# Changing a nanobody against NusB

The starting design is a 125-residue nanobody set against a mostly helical surface of NusB, a transcription antitermination protein from Piscirickettsiaceae. All structures and binding effects here are computed predictions, not experimental findings.

Target sequence: MKVNPNLSHRTLARQLAIQSLYQHEIAGTPWIELERQAMERPEFDKIDQNLYRNAVRYITAHRDELDAFYKPYLDRAFSLIDPIERSILRLGTWELTQTPEVPYRTVIDEAVELAKDFGAEESYKYINAVLDKVAEQVRQAEKAASNH

Starting nanobody: QVQLQESGGGLVQAGGSLRLSCAASGRTSSIASWGWFRQAPGKEREFVATIFRRSDFTYYTDSVKGRFTISRDNAKNTVYLQMNSLKPDDTAVYYCAARVSSRGGNSFSEHMDYWGQGTQVTVSS

Computed backbone of the complex, before any changes:
């Protein structure tokens, strides 16, 4: 499916956010330095900058809270989920819980595409299944209405 | 099933430059990211640089920032490490690695699935 031109700015922001969150997880880089490095990238003027900043600032400060939403639906120990897949789950969970104006299907579809781009082979199926369960929990009204 | 073959190592004078290559074969379309690592005599293997297959994201250990550049050619399934301003402390066996599957872990090396055999880089003073 072709990405809507308006969605490409938000899709690019999600891609950059995942890269920053991965660096945060592996190297411990604080959010202010992540933001500074992101602003130096030539594509920064082409992304949804508010989405990027809001995601990175919130997620780096609330990892444990976000992890609590999706951990019950994991089929393996949290330590066996690679840092890049953890970052995708956190971003998706952040969007599902903190940006209700974004349709839950859009959040999940974007997370699946991130998993195809950055994740291990077949991880997108796992990401889809886990975030669908989170959406059942935190987007109940929206999911019920979409089944109409 | 991926095989990695490093090349381009050798002896170089301090201040010089060297370019390492890592050619991948087998199921190379499954590679999600690449890494360069090095192991000096008597030391543990350490992370040097990483690059993703479908992104411009790169990350470098502090001691090589500004001197080393990782790059890739996806059509050739090859990753490169351009090493400039080399120092005797850069002397090591350099390993290429590739991430294909989710293995977990909290470090760059812990989630790499495949490793090359290494290429020696020696920097003389």
């Amino acid at each position: 499916m072709k990405v809507n031109p308006n969605l490409s700015h938000r899709t690019l922001a999600r891609q950059l956010a995942i890269q920053s969150l991965y660096q945060h997880e592996i190297a411990g880089t604080p959010w202010i330095e992540l933001e500074r490095q992101a602003m130096e990238r030539p594509e920064f003027d082409k992304i949804d900058q508010n989405l990027y900043r809001n995601a990175v600032r919130y997620i780096t400060a609330h990892r444990d809270e976000l992890d609590a939403f999706y951990k019950p639906y994991l089929d393996r120990a949290f330590s066996l989920i690679d840092p890049i897949e953890r970052s995708i789950l956190r971003l998706g969970t952040w969007e599902l819980t903190q940006t209700p104006e974004v349709p839950y299907r859009t959040v999940i579809d974007e997370a699946v595409e991130l998993a195809k781009d950055f994740g291990a082979e077949e991880s997108y199926k796992y990401i889809n299944a886990v975030l669908d369960k989170v959406a059942e929990q935190v987007r109940q009204a929206e999911k019920a209405a979409s089944n109409h | 099933q991926v095989q990695l073959q490093e090349s381009g190592g050798g002896l170089v004078q301090a201040g010089g430059s060297l370019r390492l290559s890592c050619a991948a074969s087998g199921r190379t379309s499954s590679i999600a990211s690449w890494g360069w690592f090095r192991q000096a005599p008597g030391k543990e293997r350490e992370f040097v640089a990483t690059i993703f297959r479908r992104s411009d994201f790169t990350y470098y250990t502090d001691s090589v920032k500004g001197r080393f550049t990782i790059s890739r050619d996806n059509a050739k399934n090859t990753v490169y490490l351009q090493m400039n301003s080399l120092k005797p402390d850069d002397t090591a066996v350099y390993y290429c690695a590739a991430r294909v599957s989710s293995r977990g872990g909290n470090s760059f090396s812990e989630h790499m699935d495949y490793w090359g055999q290494g290429t020696q880089v020696t920097v003389s003073s």

Residues are numbered sequentially along each chain, without an antibody numbering scheme.

Of the nanobody's three binding loops, CDR2 and CDR3 make most of the contacts. Their Phe52, Phe57, Phe108 and His111 gather around target Tyr22, while binder Arg99 forms salt bridges with target Asp82 and Glu85. Each mutant is compared with the baseline, the best design up to that point.

## p.Ser55Ala/p.Gly104Tyr

Q: Would this mutant bind more weakly than the baseline, or more strongly?

A: Far more weakly, by prediction. In the baseline, binder Ser55 rests against target Phe118, and the backbone of binder Gly104 hydrogen-bonds to target Asp82. Tyrosine may crowd that loop, but the mutant has no reliable pose to show it. Neither change is kept.

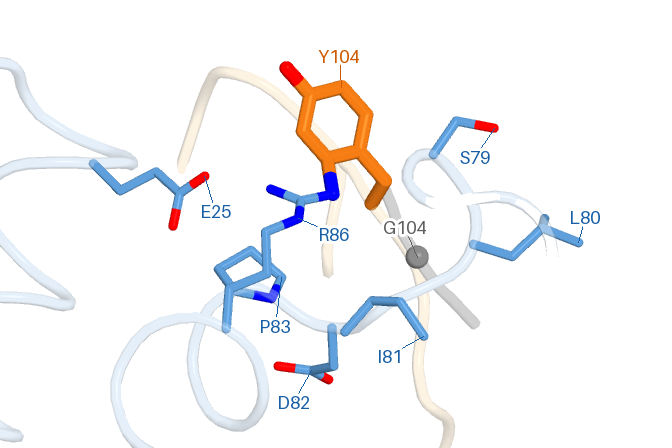
Binder p.Gly104Tyr near target Ser79, Asp82 and Arg86, with the old residue gray, the new one orange and target residues blue. In every panel, a dashed line is a polar contact in that particular model; the discussion ignores those that don't recur across predictions.

## p.Arg27Lys/p.Ser107Ile

Q: Is it true that these changes would leave binding unaffected?

A: No, predicted binding drops sharply, and the baseline stays. Binder Arg27 forms a salt bridge with target Glu121, and binder Ser107 grazes target Ile26. Lysine keeps the charge with less reach and isoleucine adds bulk, but the mutant's placement is too uncertain to implicate either.

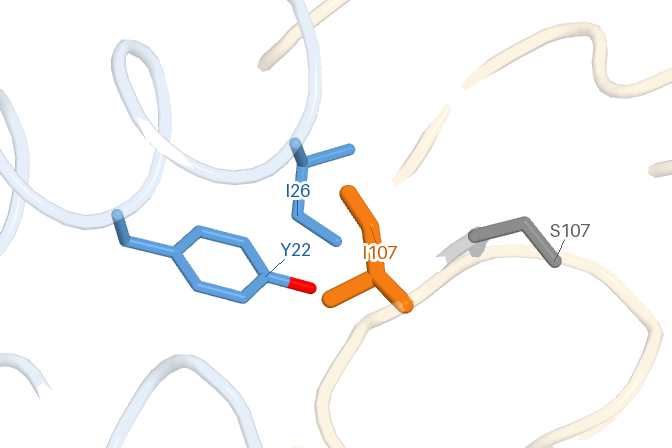
Binder p.Ser107Ile, overlaid on the baseline pose, near target Tyr22 and Ile26.

## p.Gly105Lys

Q: How does this mutant bind compared with the baseline?

A: It is predicted to bind much more weakly and is dropped. The backbone of binder Gly105 hydrogen-bonds to target Ser79 and Arg86. Those bonds may depend on a bend or close approach that glycine permits and lysine resists.

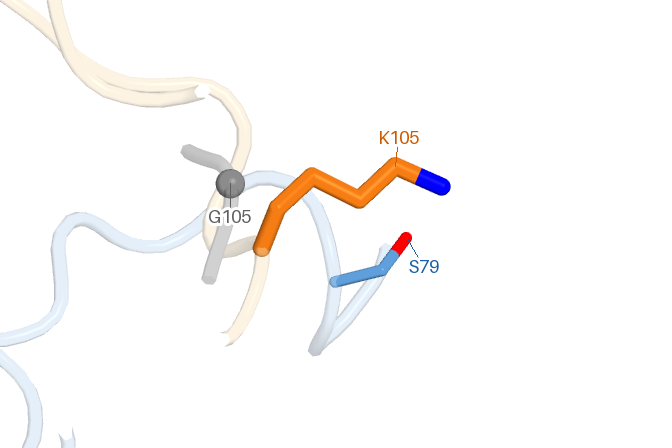
Binder p.Gly105Lys beside target Ser79.

## p.Ser102Pro

Q: Would this change be a step backward?

A: Yes, modelled binding worsens greatly, so serine stays. Binder Ser102 lies against target Asp82 and hydrogen-bonds to its backbone. Proline removes the hydroxyl and constrains the loop, either of which could explain why no dependable pose emerges.

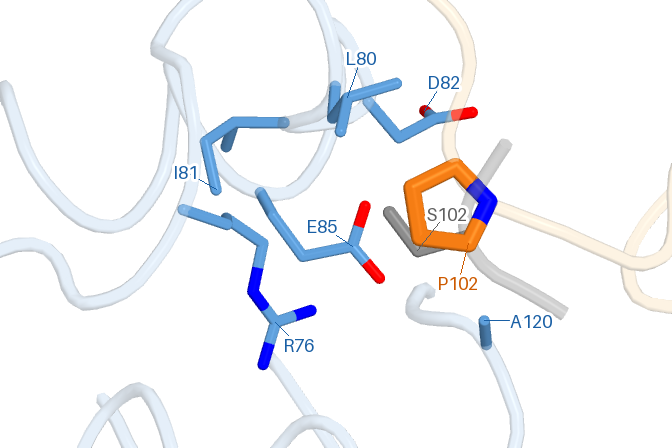
Binder p.Ser102Pro near target Arg76, Asp82 and Glu85.

## p.Phe52Ser/p.Asn106Thr

Q: Does this mutant retain, exceed or fall short of the baseline's binding?

A: It falls far short in the prediction and is set aside. Binder Phe52 nestles against target Tyr22, Ile84 and Phe118, and binder Asn106 hydrogen-bonds to target Arg86. Small, polar serine probably leaves the hydrophobic patch uncovered, though threonine may contribute too.

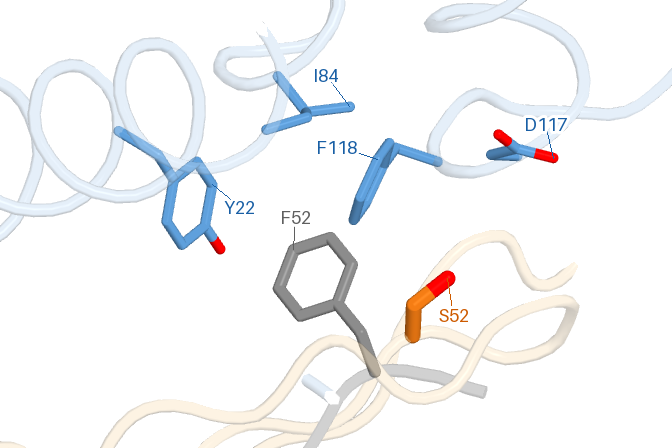
Binder p.Phe52Ser facing target Tyr22, Ile84 and Phe118.

## p.Phe52Gly/p.His111Lys

Q: Does this pair improve or worsen binding?

A: It worsens computed binding severely and is not kept. Glycine removes the binder's Phe52 ring. Lysine puts a charge where binder His111 both leans on and hydrogen-bonds to target Tyr22. Either could disrupt the packing around that tyrosine.

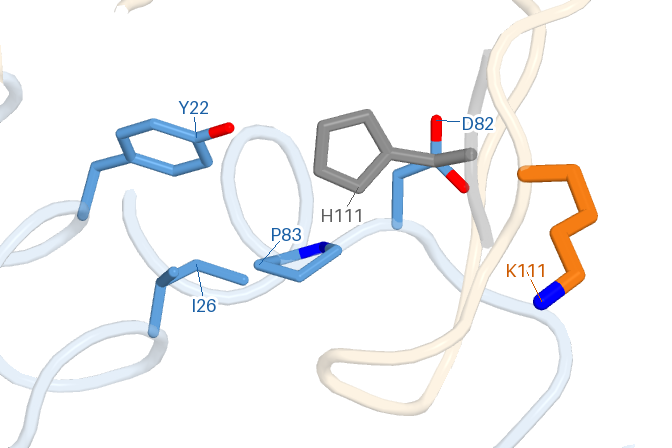
Binder p.His111Lys, overlaid on the baseline pose, near target Tyr22 and Pro83.

## p.Ser55Ala

Q: Would this change alone make binding weaker or stronger?

A: Stronger, by prediction, and the mutant becomes the baseline. Binder Ala55 keeps serine's contact with target Phe118 and also meets target Asp117. Binder Arg54 and Asp56 gain hydrogen bonds to the target backbone at Gly119 and Lys2, respectively. Losing a hydroxyl may suit a spot beside an aromatic ring. This result also points to p.Gly104Tyr as the likely problem in the first mutant.

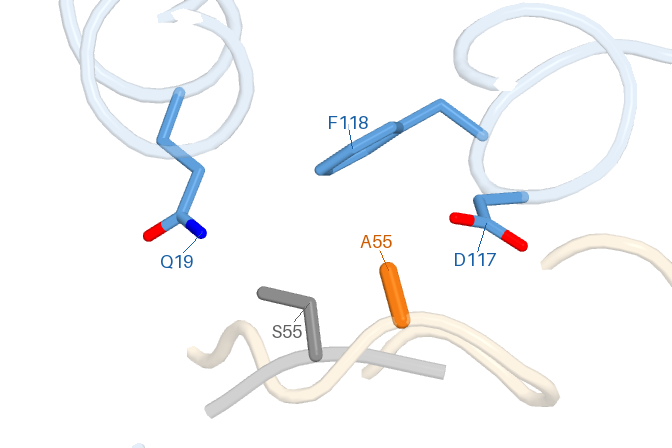
Binder p.Ser55Ala near target Gln19, Asp117 and Phe118.

## p.Ser30Leu/p.Phe57Leu

Q: Would binding be unaffected by these two leucines?

A: No, it is expected to fall steeply, and neither is kept. Binder Ser30 only brushes target Glu121, whereas binder Phe57 lies against target Gln19, Tyr22 and Phe118. Losing that broad ring is a plausible cause, but the changes are not tested separately.

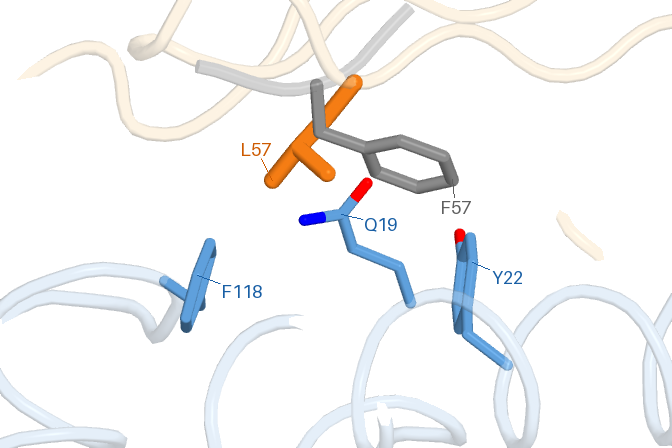
Binder p.Phe57Leu near target Gln19, Tyr22 and Phe118.

## p.Asp56Gln/p.Gly104Thr

Q: How does this mutant's binding compare with the baseline's?

A: It is predicted to be far weaker, so the baseline stands. Binder Asp56 contacts target Met1 and the backbone of target Lys2, while binder Gly104 bonds through its backbone to target Asp82. Another setback involving this glycine suggests that the loop tolerates bulk poorly there, although both cases include a second change.

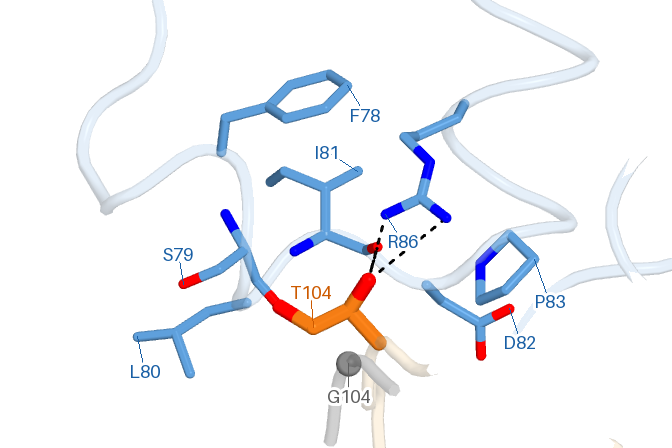
Binder p.Gly104Thr near target Leu80, Asp82 and Arg86.

## p.Phe108Tyr

Q: Would this change set the binder back?

A: Yes, predicted binding worsens greatly, and phenylalanine stays. Binder Phe108 presses against target Tyr22 and Ile26. Tyrosine adds only a hydroxyl, which may lack room or a polar partner, though there is no trustworthy pose to confirm this.

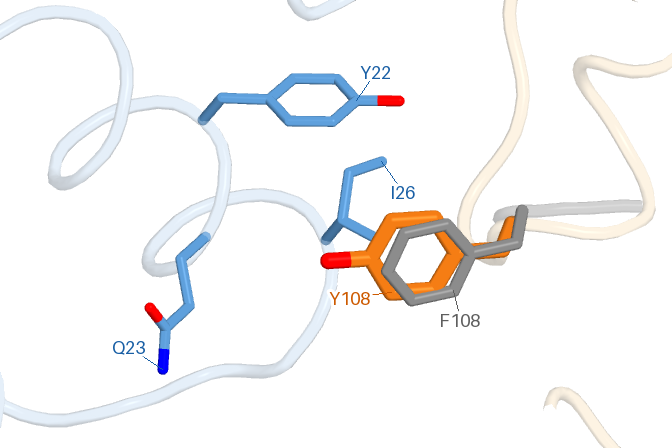
Binder p.Phe108Tyr near target Tyr22, Gln23 and Ile26.

## p.Ser101Asn/p.Arg103Lys

Q: Does this mutant match, exceed or fall short of the baseline?

A: It exceeds it in predicted binding, and both changes are carried forward. Binder position 101 still skims target Asp82 and Ala120, and binder position 103 keeps its backbone hydrogen bond to target Asp82. These contacts do not explain the gain.

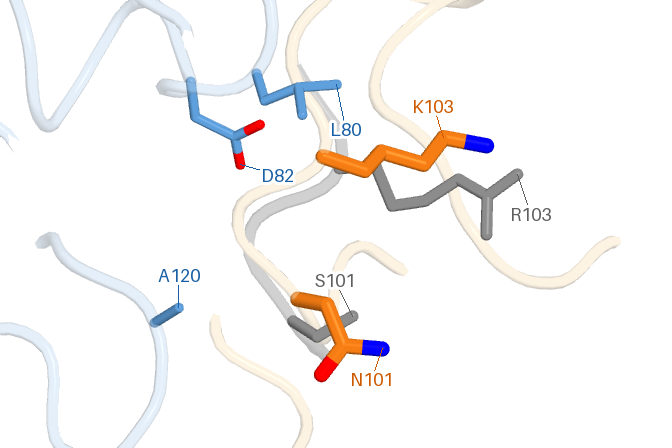
Binder p.Ser101Asn/p.Arg103Lys near target Leu80, Asp82 and Ala120.

## p.Arg54Phe/p.Arg99Tyr

Q: Do these changes improve binding or worsen it?

A: They worsen modelled binding by a wide margin and are dropped. Binder Phe54 loses arginine's hydrogen bond to the backbone of target Lys116 and scarcely reaches target Asp117. Binder Tyr99 hydrogen-bonds to target Asp82 and Ala120 but gives up the salt bridges to target Asp82 and Glu85. Binder Phe52 also loses touch with target Ile84. Neutral rings seem poor substitutes for positive charges near these acidic residues, though each change's share is unknown.

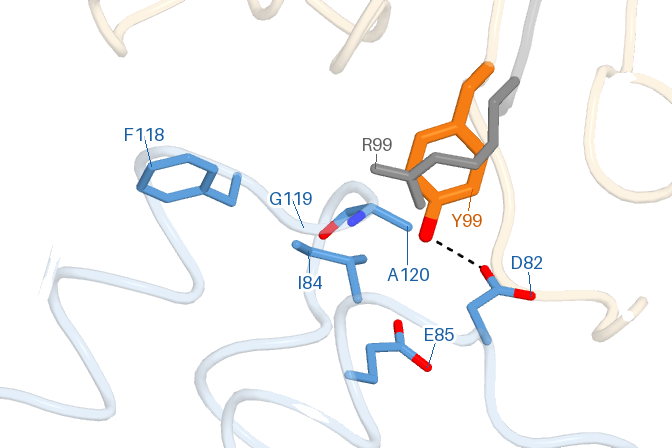
Binder p.Arg99Tyr near target Asp82, Ile84, Glu85 and Ala120.

## p.Asn101Tyr

Q: Would this mutant bind more weakly or more strongly?

A: Probably neither; predicted binding is roughly equal, so asparagine stays. Either residue makes only glancing contact with target Asp82 and Ala120, suggesting that the ring finds little extra surface to use.

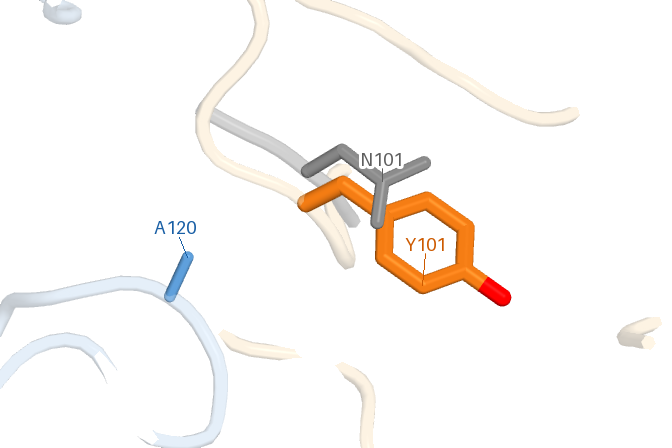
Binder p.Asn101Tyr beside target Ala120.

## p.His111Leu

Q: Is it true that this change would leave binding unaffected?

A: No, predicted binding rises greatly, making this mutant the baseline. Binder Leu111 keeps histidine's packing against target Tyr22 and Pro83 but loses the hydrogen bond to that tyrosine. A nonpolar side chain may suit this patch better, consistent with the poor showing of the pair that put lysine here.

Shifts elsewhere may also matter. Binder Asp56 and Ser102 gain hydrogen bonds to target Gln19 and Arg76, respectively, while binder Gly104 and Asn106 lose theirs to target Asp82 and Arg86.

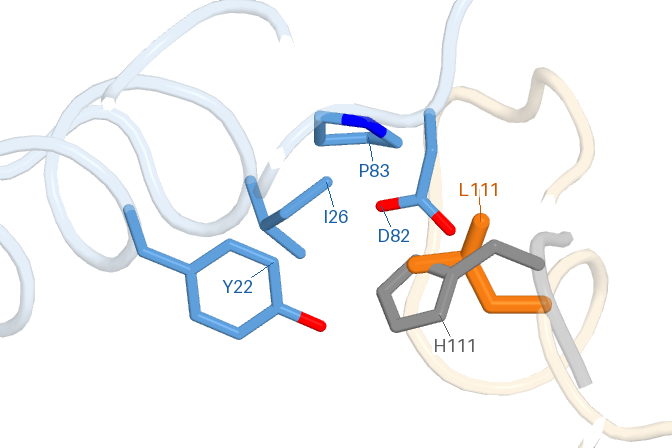
Binder p.His111Leu near target Tyr22, Ile26 and Pro83.

## p.Phe52Leu/p.Val100Ile

Q: How does this mutant bind relative to the baseline?

A: Much more weakly, by prediction, and neither change is kept. Binder Phe52 covers target Tyr22, Ile84 and Phe118, while binder Val100 just reaches target Ala120 and Glu121. Hydrophobicity without the ring's shape may be insufficient, though isoleucine could also be responsible.

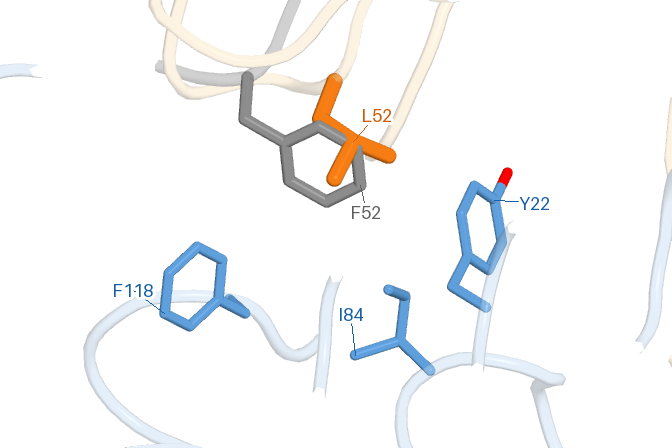
Binder p.Phe52Leu facing target Tyr22, Ile84 and Phe118.

## p.Ser55Ala/p.Ser101Asn/p.Arg103Lys/p.His111Leu

The best design overall combines these changes. Its interface is modelled with confidence, and its predicted binding is far better than the starting design's.

Final nanobody: QVQLQESGGGLVQAGGSLRLSCAASGRTSSIASWGWFRQAPGKEREFVATIFRRADFTYYTDSVKGRFTISRDNAKNTVYLQMNSLKPDDTAVYYCAARVNSKGGNSFSELMDYWGQGTQVTVSS

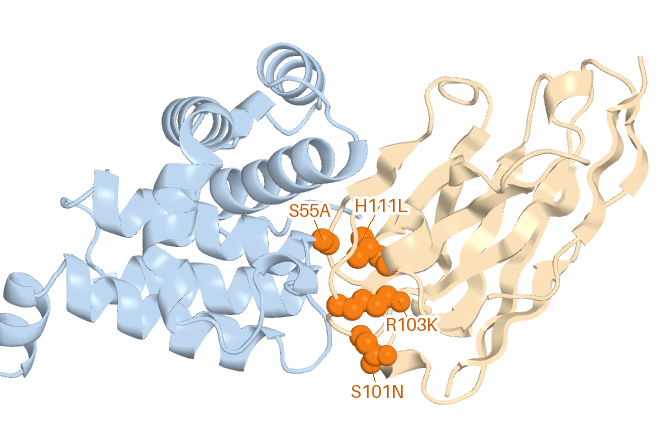
The final complex, with the target pale blue, the binder pale orange and the changed side chains as orange spheres.

## What this target wants from a binder

The predictions favor hydrophobic cover over target Tyr22, Ile26, Pro83, Ile84 and Phe118. The binder supplies it with phenylalanines at 52, 57 and 108, a small alanine at 55 and leucine at 111. Single changes support the choices at 55, 108 and 111, while the evidence for 52 and 57 comes from paired changes.

Beside that patch, they favor polar contacts: binder Arg99 with target Asp82, binder Arg54 with the backbone of target Lys116, and binder Ser102 with target Arg76 and Glu85. Binder position 101 appears tolerant.

In the binder, the predictions argue against proline at 102, lysine in place of Gly105 and an added hydroxyl at 108. Less directly, they also discourage bulk in place of Gly104, losing the ring at 52 or 57, and trading Arg54 and Arg99 for aromatic residues.